Target, a DUF3221 domain-containing protein from Paenibacillus: MKQSGTGERVLKKIIAAWLFMCMLTACTGPTSGGGDITILDKQLIGSTYWIVAEKTHSKEEGPVKIKVDNENTWNLLEVGRTYLSTYSYKSLDKGAKLLSVRHINEGQSATK

Starting binder, an 82-residue minibinder: DDSASFIKAVRIFHRKRRKGKEISIDFVPDDILERYYNRYKMYKEKGKDKFFSPNLRESMDFFAKLVEKKLKKLKKKKKLNN

Predicted starting complex, target first:
């Protein structure tokens, strides 16, 4: 009497290992930040576009450095202007990544 | 009153330095000099000045030196008027 189940168990183990490997490719999730940010500086370092910005509501923390993947977005951002933005980071010391940015009304935040 | 105001002043100063114009901080009202100097000190204390481009950082340092000198002069004039 020949068992055909040995190949099925090996296949199930391979499939389970493959599924487990796919789950291991899920990276630790970054932290989200954002709000009203004011652009303090813009830099192109090599092929990487950066901004230096500061939250209008958290000025004691000082500026953050944010990577901008889209050249057109970077070109349109103006030093001295405040934008509504979101960004992600694992460590702010290593920089954040810009997720979204849009204009806000000229009324600017905070000082009123 | 915010970081954009301080950095805007540093950029005006930087532009004047690049153009070879007279290097001064007279465009900065006297009543906000201490606020700008305190902002500069916070950037230095937290190491946040290093995020800025080297040329802007150099101008920020020179700007802060002139602000400090003027603050000392204003303090000295107040003592003499007493």
């Amino acid at each position: 009497m020949k068992q055909s189940g040995t190949g099925e168990r090996v296949l199930k183990k391979i499939i389970a290992a493959w599924l487990f490997m796919c789950m291991l490719t899920a990276c630790t999730g970054p932290t989200s930040g954002g709000g009203d940010i004011t652009i303090l500086d813009k830099q192109l370092i090599g092929s990487t576009y950066w901004i230096v910005a500061e939250k209008t509501h958290s000025k004691e923390e000082g500026p953050v450095k944010i990577k901008v993947d889209n050249e057109n977005t970077w070109n349109l951002l103006e030093v001295g202007r405040t934008y509504l933005s979101t960004y992600s980071y694992k460590s702010l010391d290593k920089g954040a990544k810009l997720l979204s940015v849009r204009h806000i009304n000229e009324g600017q935040s905070a000082t009123k | 009153d915010d970081s954009a105001s301080f950095i805007k002043a540093v950029r005006i100063f930087h532009r004047k330095r690049r153009k070879g114009k007279e290097i001064s901080i007279d465009f900065v009202p006297d009543d906000i000099l201490e606020r700008y100097y305190n902002r500069y000190k916070m950037y230095k204390e937290k190491g946040k000045d290093k995020f800025f481009s080297p040329n802007l950082r150099e101008s920020m340092d020179f700007f802060a030196k002139l602000v400090e000198k003027k603050l000392k002069k204003l303090k000295k004039k107040k003592k003499l008027n007493n």

The target site spans strands carrying L40, D41, Q43, V52 and E54, an adjoining stretch from K59 to K65, and nearby V79 and G80. The binder faces it mainly with its first two helices and the loop after helix 2. Nothing here was measured: all structures and effects on binding are model predictions.

Mutations are always in the binder. Each mutant is built on and compared with the current lead, initially the starting binder.

## Mutant 1

What does D1L+R11L+K48I do?

Result: It ranks far worse, with no reliable pose. Aliphatic replacements cannot make R11's salt bridge to target D41 or the side-chain hydrogen bonds that R11 and K48 can offer the target backbone.

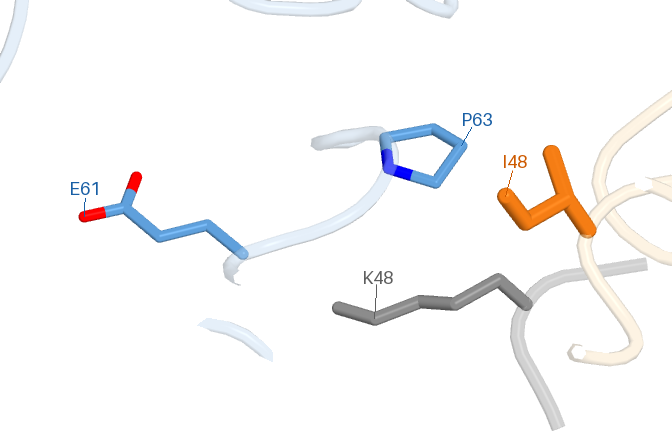
K48I near target E61 and P63, with the old side chain gray, the new one orange and target residues blue. Only one of the repeated predictions is pictured each time, with dashes for its possible hydrogen bonds; the text counts only contacts that most of the models share.

## Mutant 2

How does A4V+K46N+F52V fare?

Result: Predicted binding is much worse, and placement is uncertain. Valine probably underfills F52's seat among target L40, V52 and P63, while asparagine may fall short of K46's partner, the target E60 backbone.

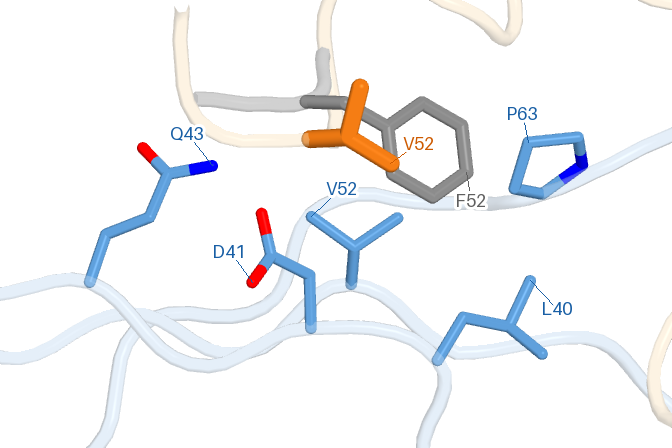
F52V, overlaid on the earlier pose, with target L40, V52 and P63.

## Mutant 3

What about V28I+F51L?

Result: It ranks better and becomes the current lead. Leucine keeps phenylalanine's packing on target V52, P63, V64 and K65, and binder S53 gains a hydrogen bond to target D41. Position 28 makes no steady target contact, so F51L is the likelier cause, though it is not isolated.

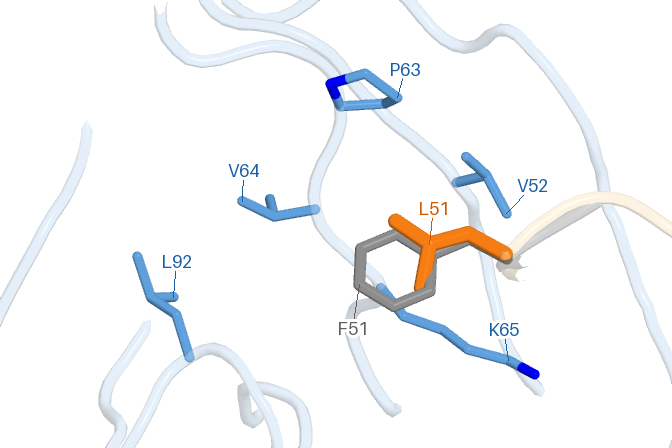
F51L with target V52, P63, V64 and K65.

## Mutant 4

Where does D1E+D2E+Y43H rank?

Result: Far worse than the lead. Histidine still rests on target P63 but loses tyrosine's hydrogen bond to target E54, perhaps because it is shorter. The binder's N-terminus also loosens from target K59.

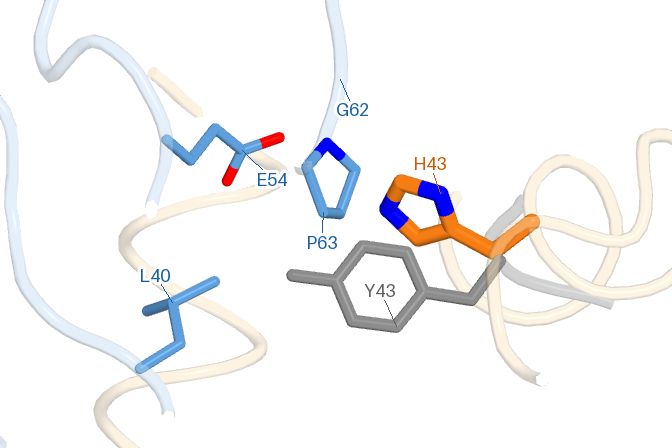
Y43H with target E54 and P63.

## Mutant 5

What follows from K48R+S53K?

Result: The mutant is predicted to bind much worse. Arginine keeps the charge but misses the hydrogen bond to target P63's backbone. At 53, lysine loses both backbone and side-chain bonds to target D41, suggesting that fit matters more here than opposite charge.

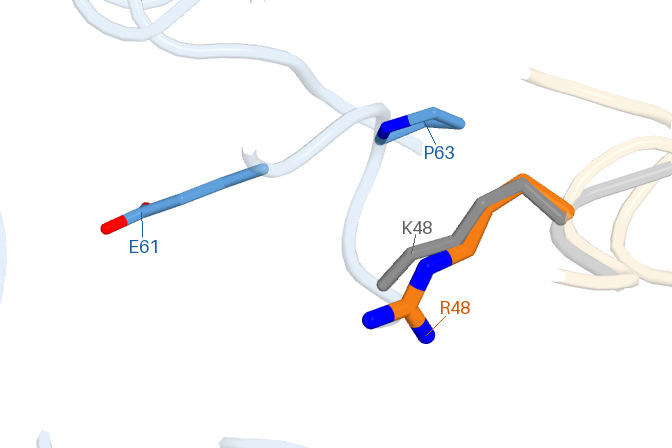
K48R with target E61 and P63.

## Mutant 6

How does M42F+F62M+K70R compare?

Result: It ranks about the same, and the lead stays. In helix 2, phenylalanine adds packing on target E60 to that on G62, but binder R11 loses its bonds to target L40 and D41, possibly offsetting the gain. Both helix 3 mutations lie off the interface.

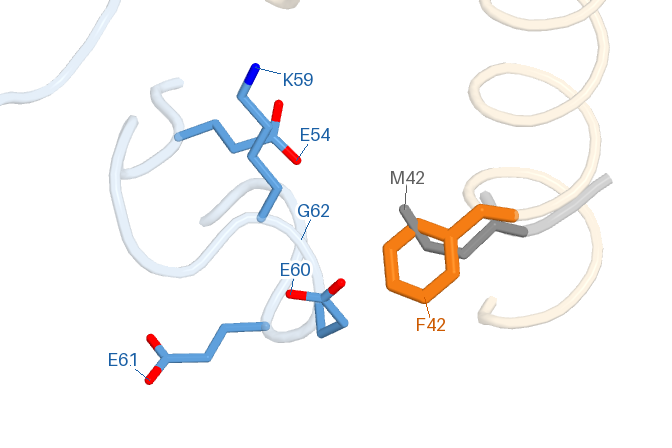
M42F with target K59, E60 and G62.

## Mutant 7

What happens with R39S+L51Y+S53D?

Result: It ranks far worse and has no dependable pose. Serine cannot replace R39's salt bridge to target E54, and aspartate may repel target D41. Tyrosine also brings a hydroxyl to a largely nonpolar patch.

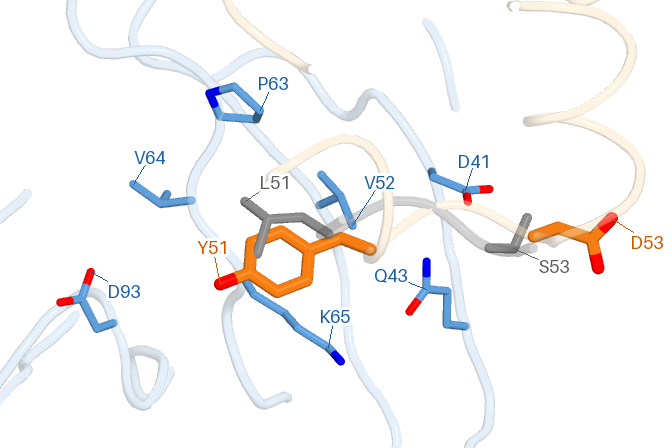
L51Y+S53D with target D41, Q43, V52 and P63.

## Mutant 8

What is the effect of D2S+R39L+Y43F?

Result: Predicted binding is far worse, with no clear pose. Both helix 2 mutations remove polar partners of target E54, which may leave its carboxylate facing nonpolar groups.

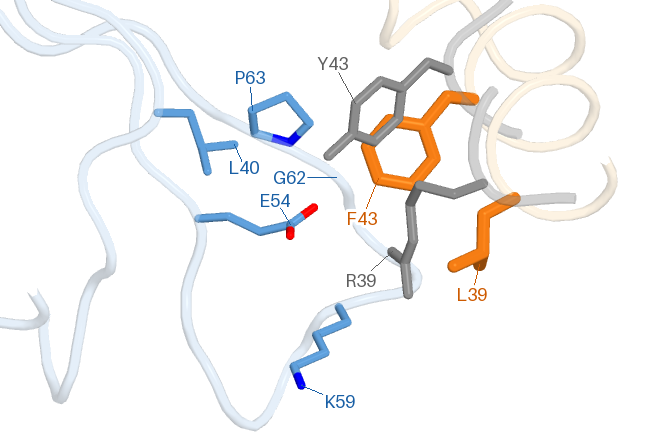
R39L+Y43F, overlaid on the earlier pose, with target E54, K59 and P63.

## Mutant 9

How does L33A+M42F do?

Result: The ranking is essentially unchanged, so neither mutation is kept. F42 again reaches target E60, and R11 again lets go of target L40 and D41. Position 33 has no steady target contact.

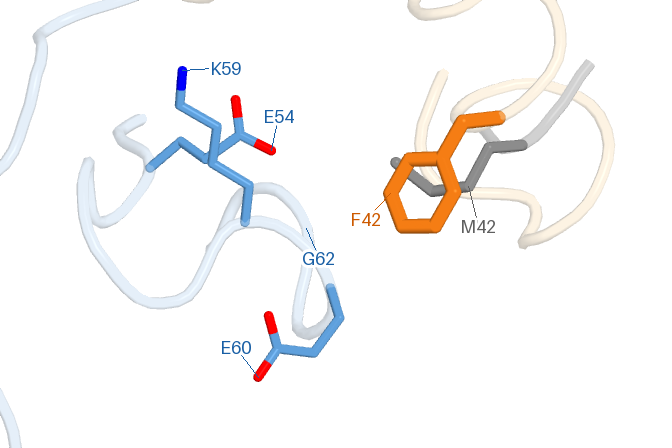
M42F with target E54, E60 and G62.

## Mutant 10

What does R39K+S53N bring?

Result: It ranks worse. Lysine, despite its charge, loses arginine's hold on target E54 and K59. Asparagine keeps the backbone bond to target D41 but not serine's side-chain bond, so similar chemistry seems insufficient.

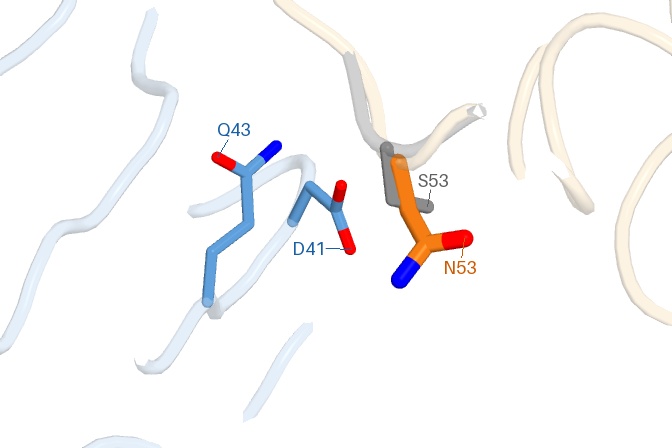
S53N with target D41 and Q43.

## Mutant 11

And R39I+F52W?

Result: This pair is predicted to bind far worse and cannot be placed confidently. Isoleucine offers target E54 no charge, and tryptophan may crowd the space between target L40 and P63.

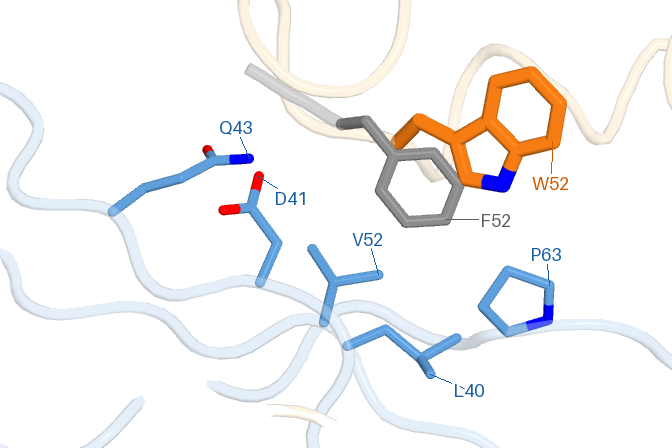
F52W, overlaid on the earlier pose, with target L40, V52 and P63.

## Mutant 12

How does R39Q+S53A rank?

Result: Much worse. Neutral glutamine makes no steady contact in place of the salt bridge. Alanine only grazes target D41 and Q43, and even its backbone bond disappears, suggesting that serine's hydroxyl helps seat the loop.

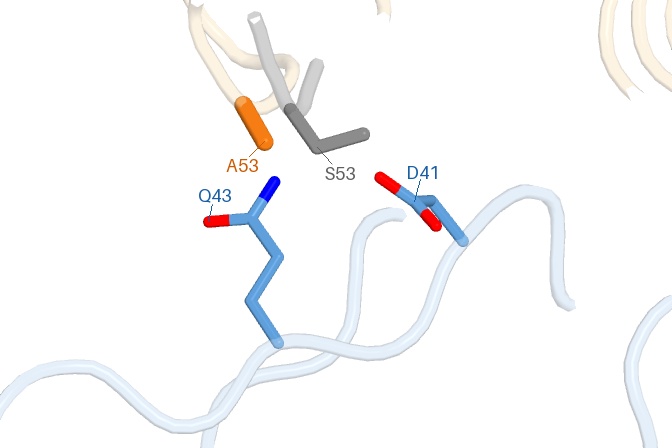
S53A with target D41 and Q43.

## Mutant 13

What comes of D1H+R11D+L56Y?

Result: The mutant ranks far worse, and its pose is unresolved. R11D turns a partner of target D41 into a like charge, while tyrosine may be too bulky where binder L56 rested on that same aspartate.

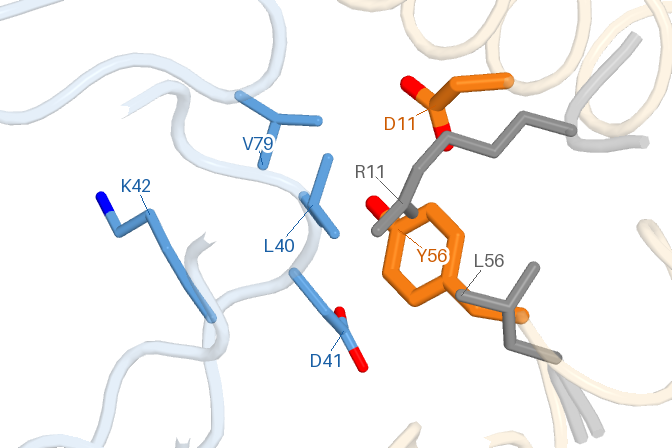
R11D+L56Y with target L40, D41 and V79.

## Mutant 14

What about R11Q+R39H+F52L?

Result: It is predicted to bind much worse, with no trustworthy pose. Two salt-bridging arginines go at once, so leucine's ability to replace the ring at 52 cannot be judged separately.

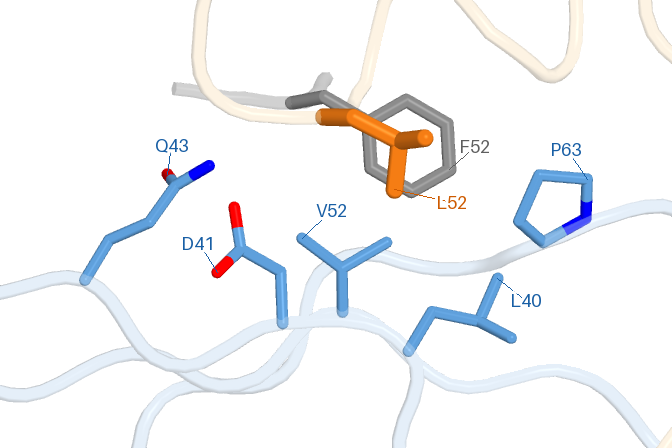
F52L with target L40, V52 and P63.

## Mutant 15

How does R11H+K48Q+F52D fare?

Result: It ranks far worse, and no convincing pose emerges. Aspartate puts a charge against hydrophobic target L40 and V52, close to acidic D41, a likely mismatch. Two long basic side chains are also lost.

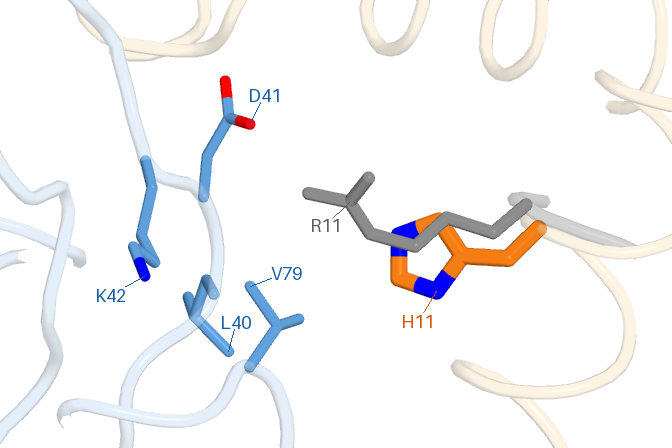
R11H, overlaid on the earlier pose, with target L40, D41 and V79.

## Mutant 16

What does R39K+L51F+S53Y do?

Result: Predicted binding is worse. Lysine does bridge to target E54 this time but misses K59's backbone, and phenylalanine keeps leucine's contacts. Tyrosine trades the bonds to target D41 for one to L44's backbone, apparently a poor exchange.

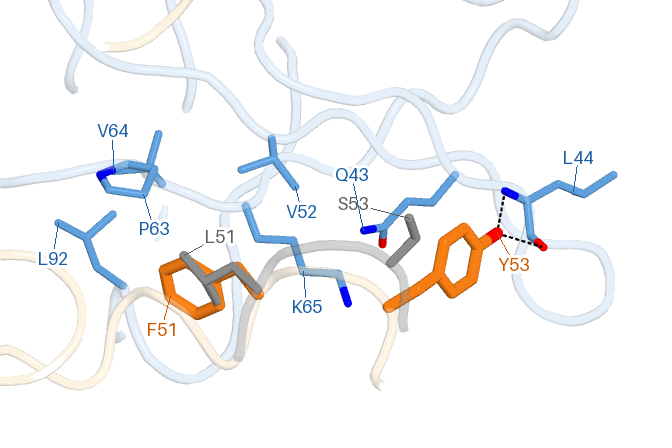
L51F+S53Y with target Q43, L44, V52 and P63.

## Mutant 17

Where does D1Y+R11Q+K46N land?

Result: It ranks worse. Glutamine loses R11's bonds to target L40 and D41 and only brushes V79. Mutants 6 and 9 tolerated losing those bonds, so reduced packing may matter more, including binder L51's lost contact with target K65.

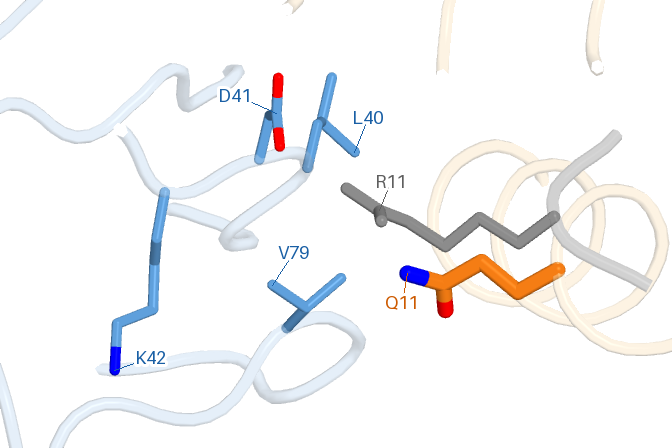
R11Q with target L40, D41 and V79.

## Mutant 18

How does V10I+M42F+V67A compare?

Result: It is predicted to bind better and becomes the current lead. F42 packs on target E60 instead of G62. Helix 1 gains packing on target T38, V79 and G80, while R11 gives up its polar bonds. M42F brought no gain in two earlier combinations, so V10I or V67A, neither in steady target contact, may help by adjusting how the helices sit.

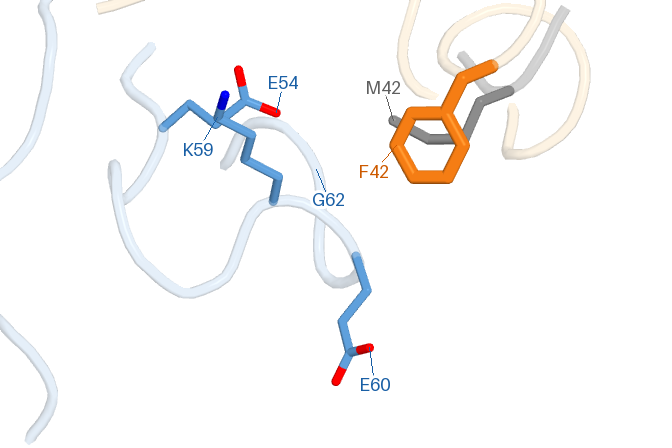
M42F with target K59, E60 and G62.

## Mutant 19

What happens with H14Q+N55E?

Result: It ranks worse. Neither position contacts the target steadily, so the effect seems indirect. R11 regains its salt bridge to target D41, but helix 1 loses its new packing on target T38, V79 and G80.

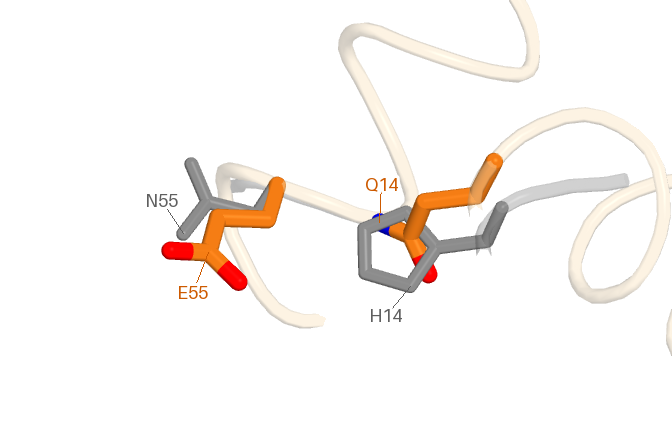
H14Q+N55E, with no target residue near enough to draw.

## What the target wants

The best design is mutant 18, carrying V10I+V28I+M42F+F51L+V67A. It ranks far better than the start and has a confidently predicted interface.

Final sequence: DDSASFIKAIRIFHRKRRKGKEISIDFIPDDILERYYNRYKFYKEKGKDKLFSPNLRESMDFFAKLAEKKLKKLKKKKKLNN

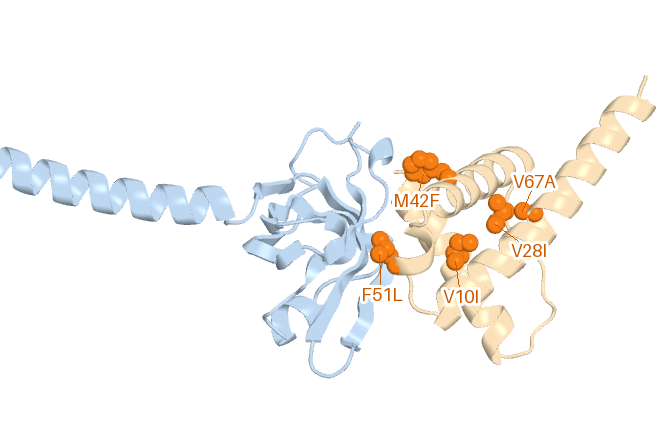
The final complex, with the target pale blue, the binder pale orange and side chains changed from the start as orange spheres.

Because mutations came in groups, each position's preference is an inference. In the binder's loop, the predictions favor lysine at 48 to bond with target P63's backbone, leucine at 51 to cover target V52 and P63 to K65, and phenylalanine at 52 against target L40, V52 and P63. Serine at 53 suits target D41, bonding through both backbone and hydroxyl.

In helix 2, they favor arginine at 39 and tyrosine at 43 as polar partners for target E54, with phenylalanine at 42 accepted against target E60. In helix 1, packing by S3, I7, K8 and R11 on target T38, L40, G80 and V79 appears more valuable than R11's salt bridge, although every mutant replacing that arginine ranks worse.

The predictions argue against removing E54's partners, adding acidic side chains near target D41, or resizing binder positions 52 and 53. Even the charge-preserving swaps at 39 and 48 appear only in mutants that rank worse.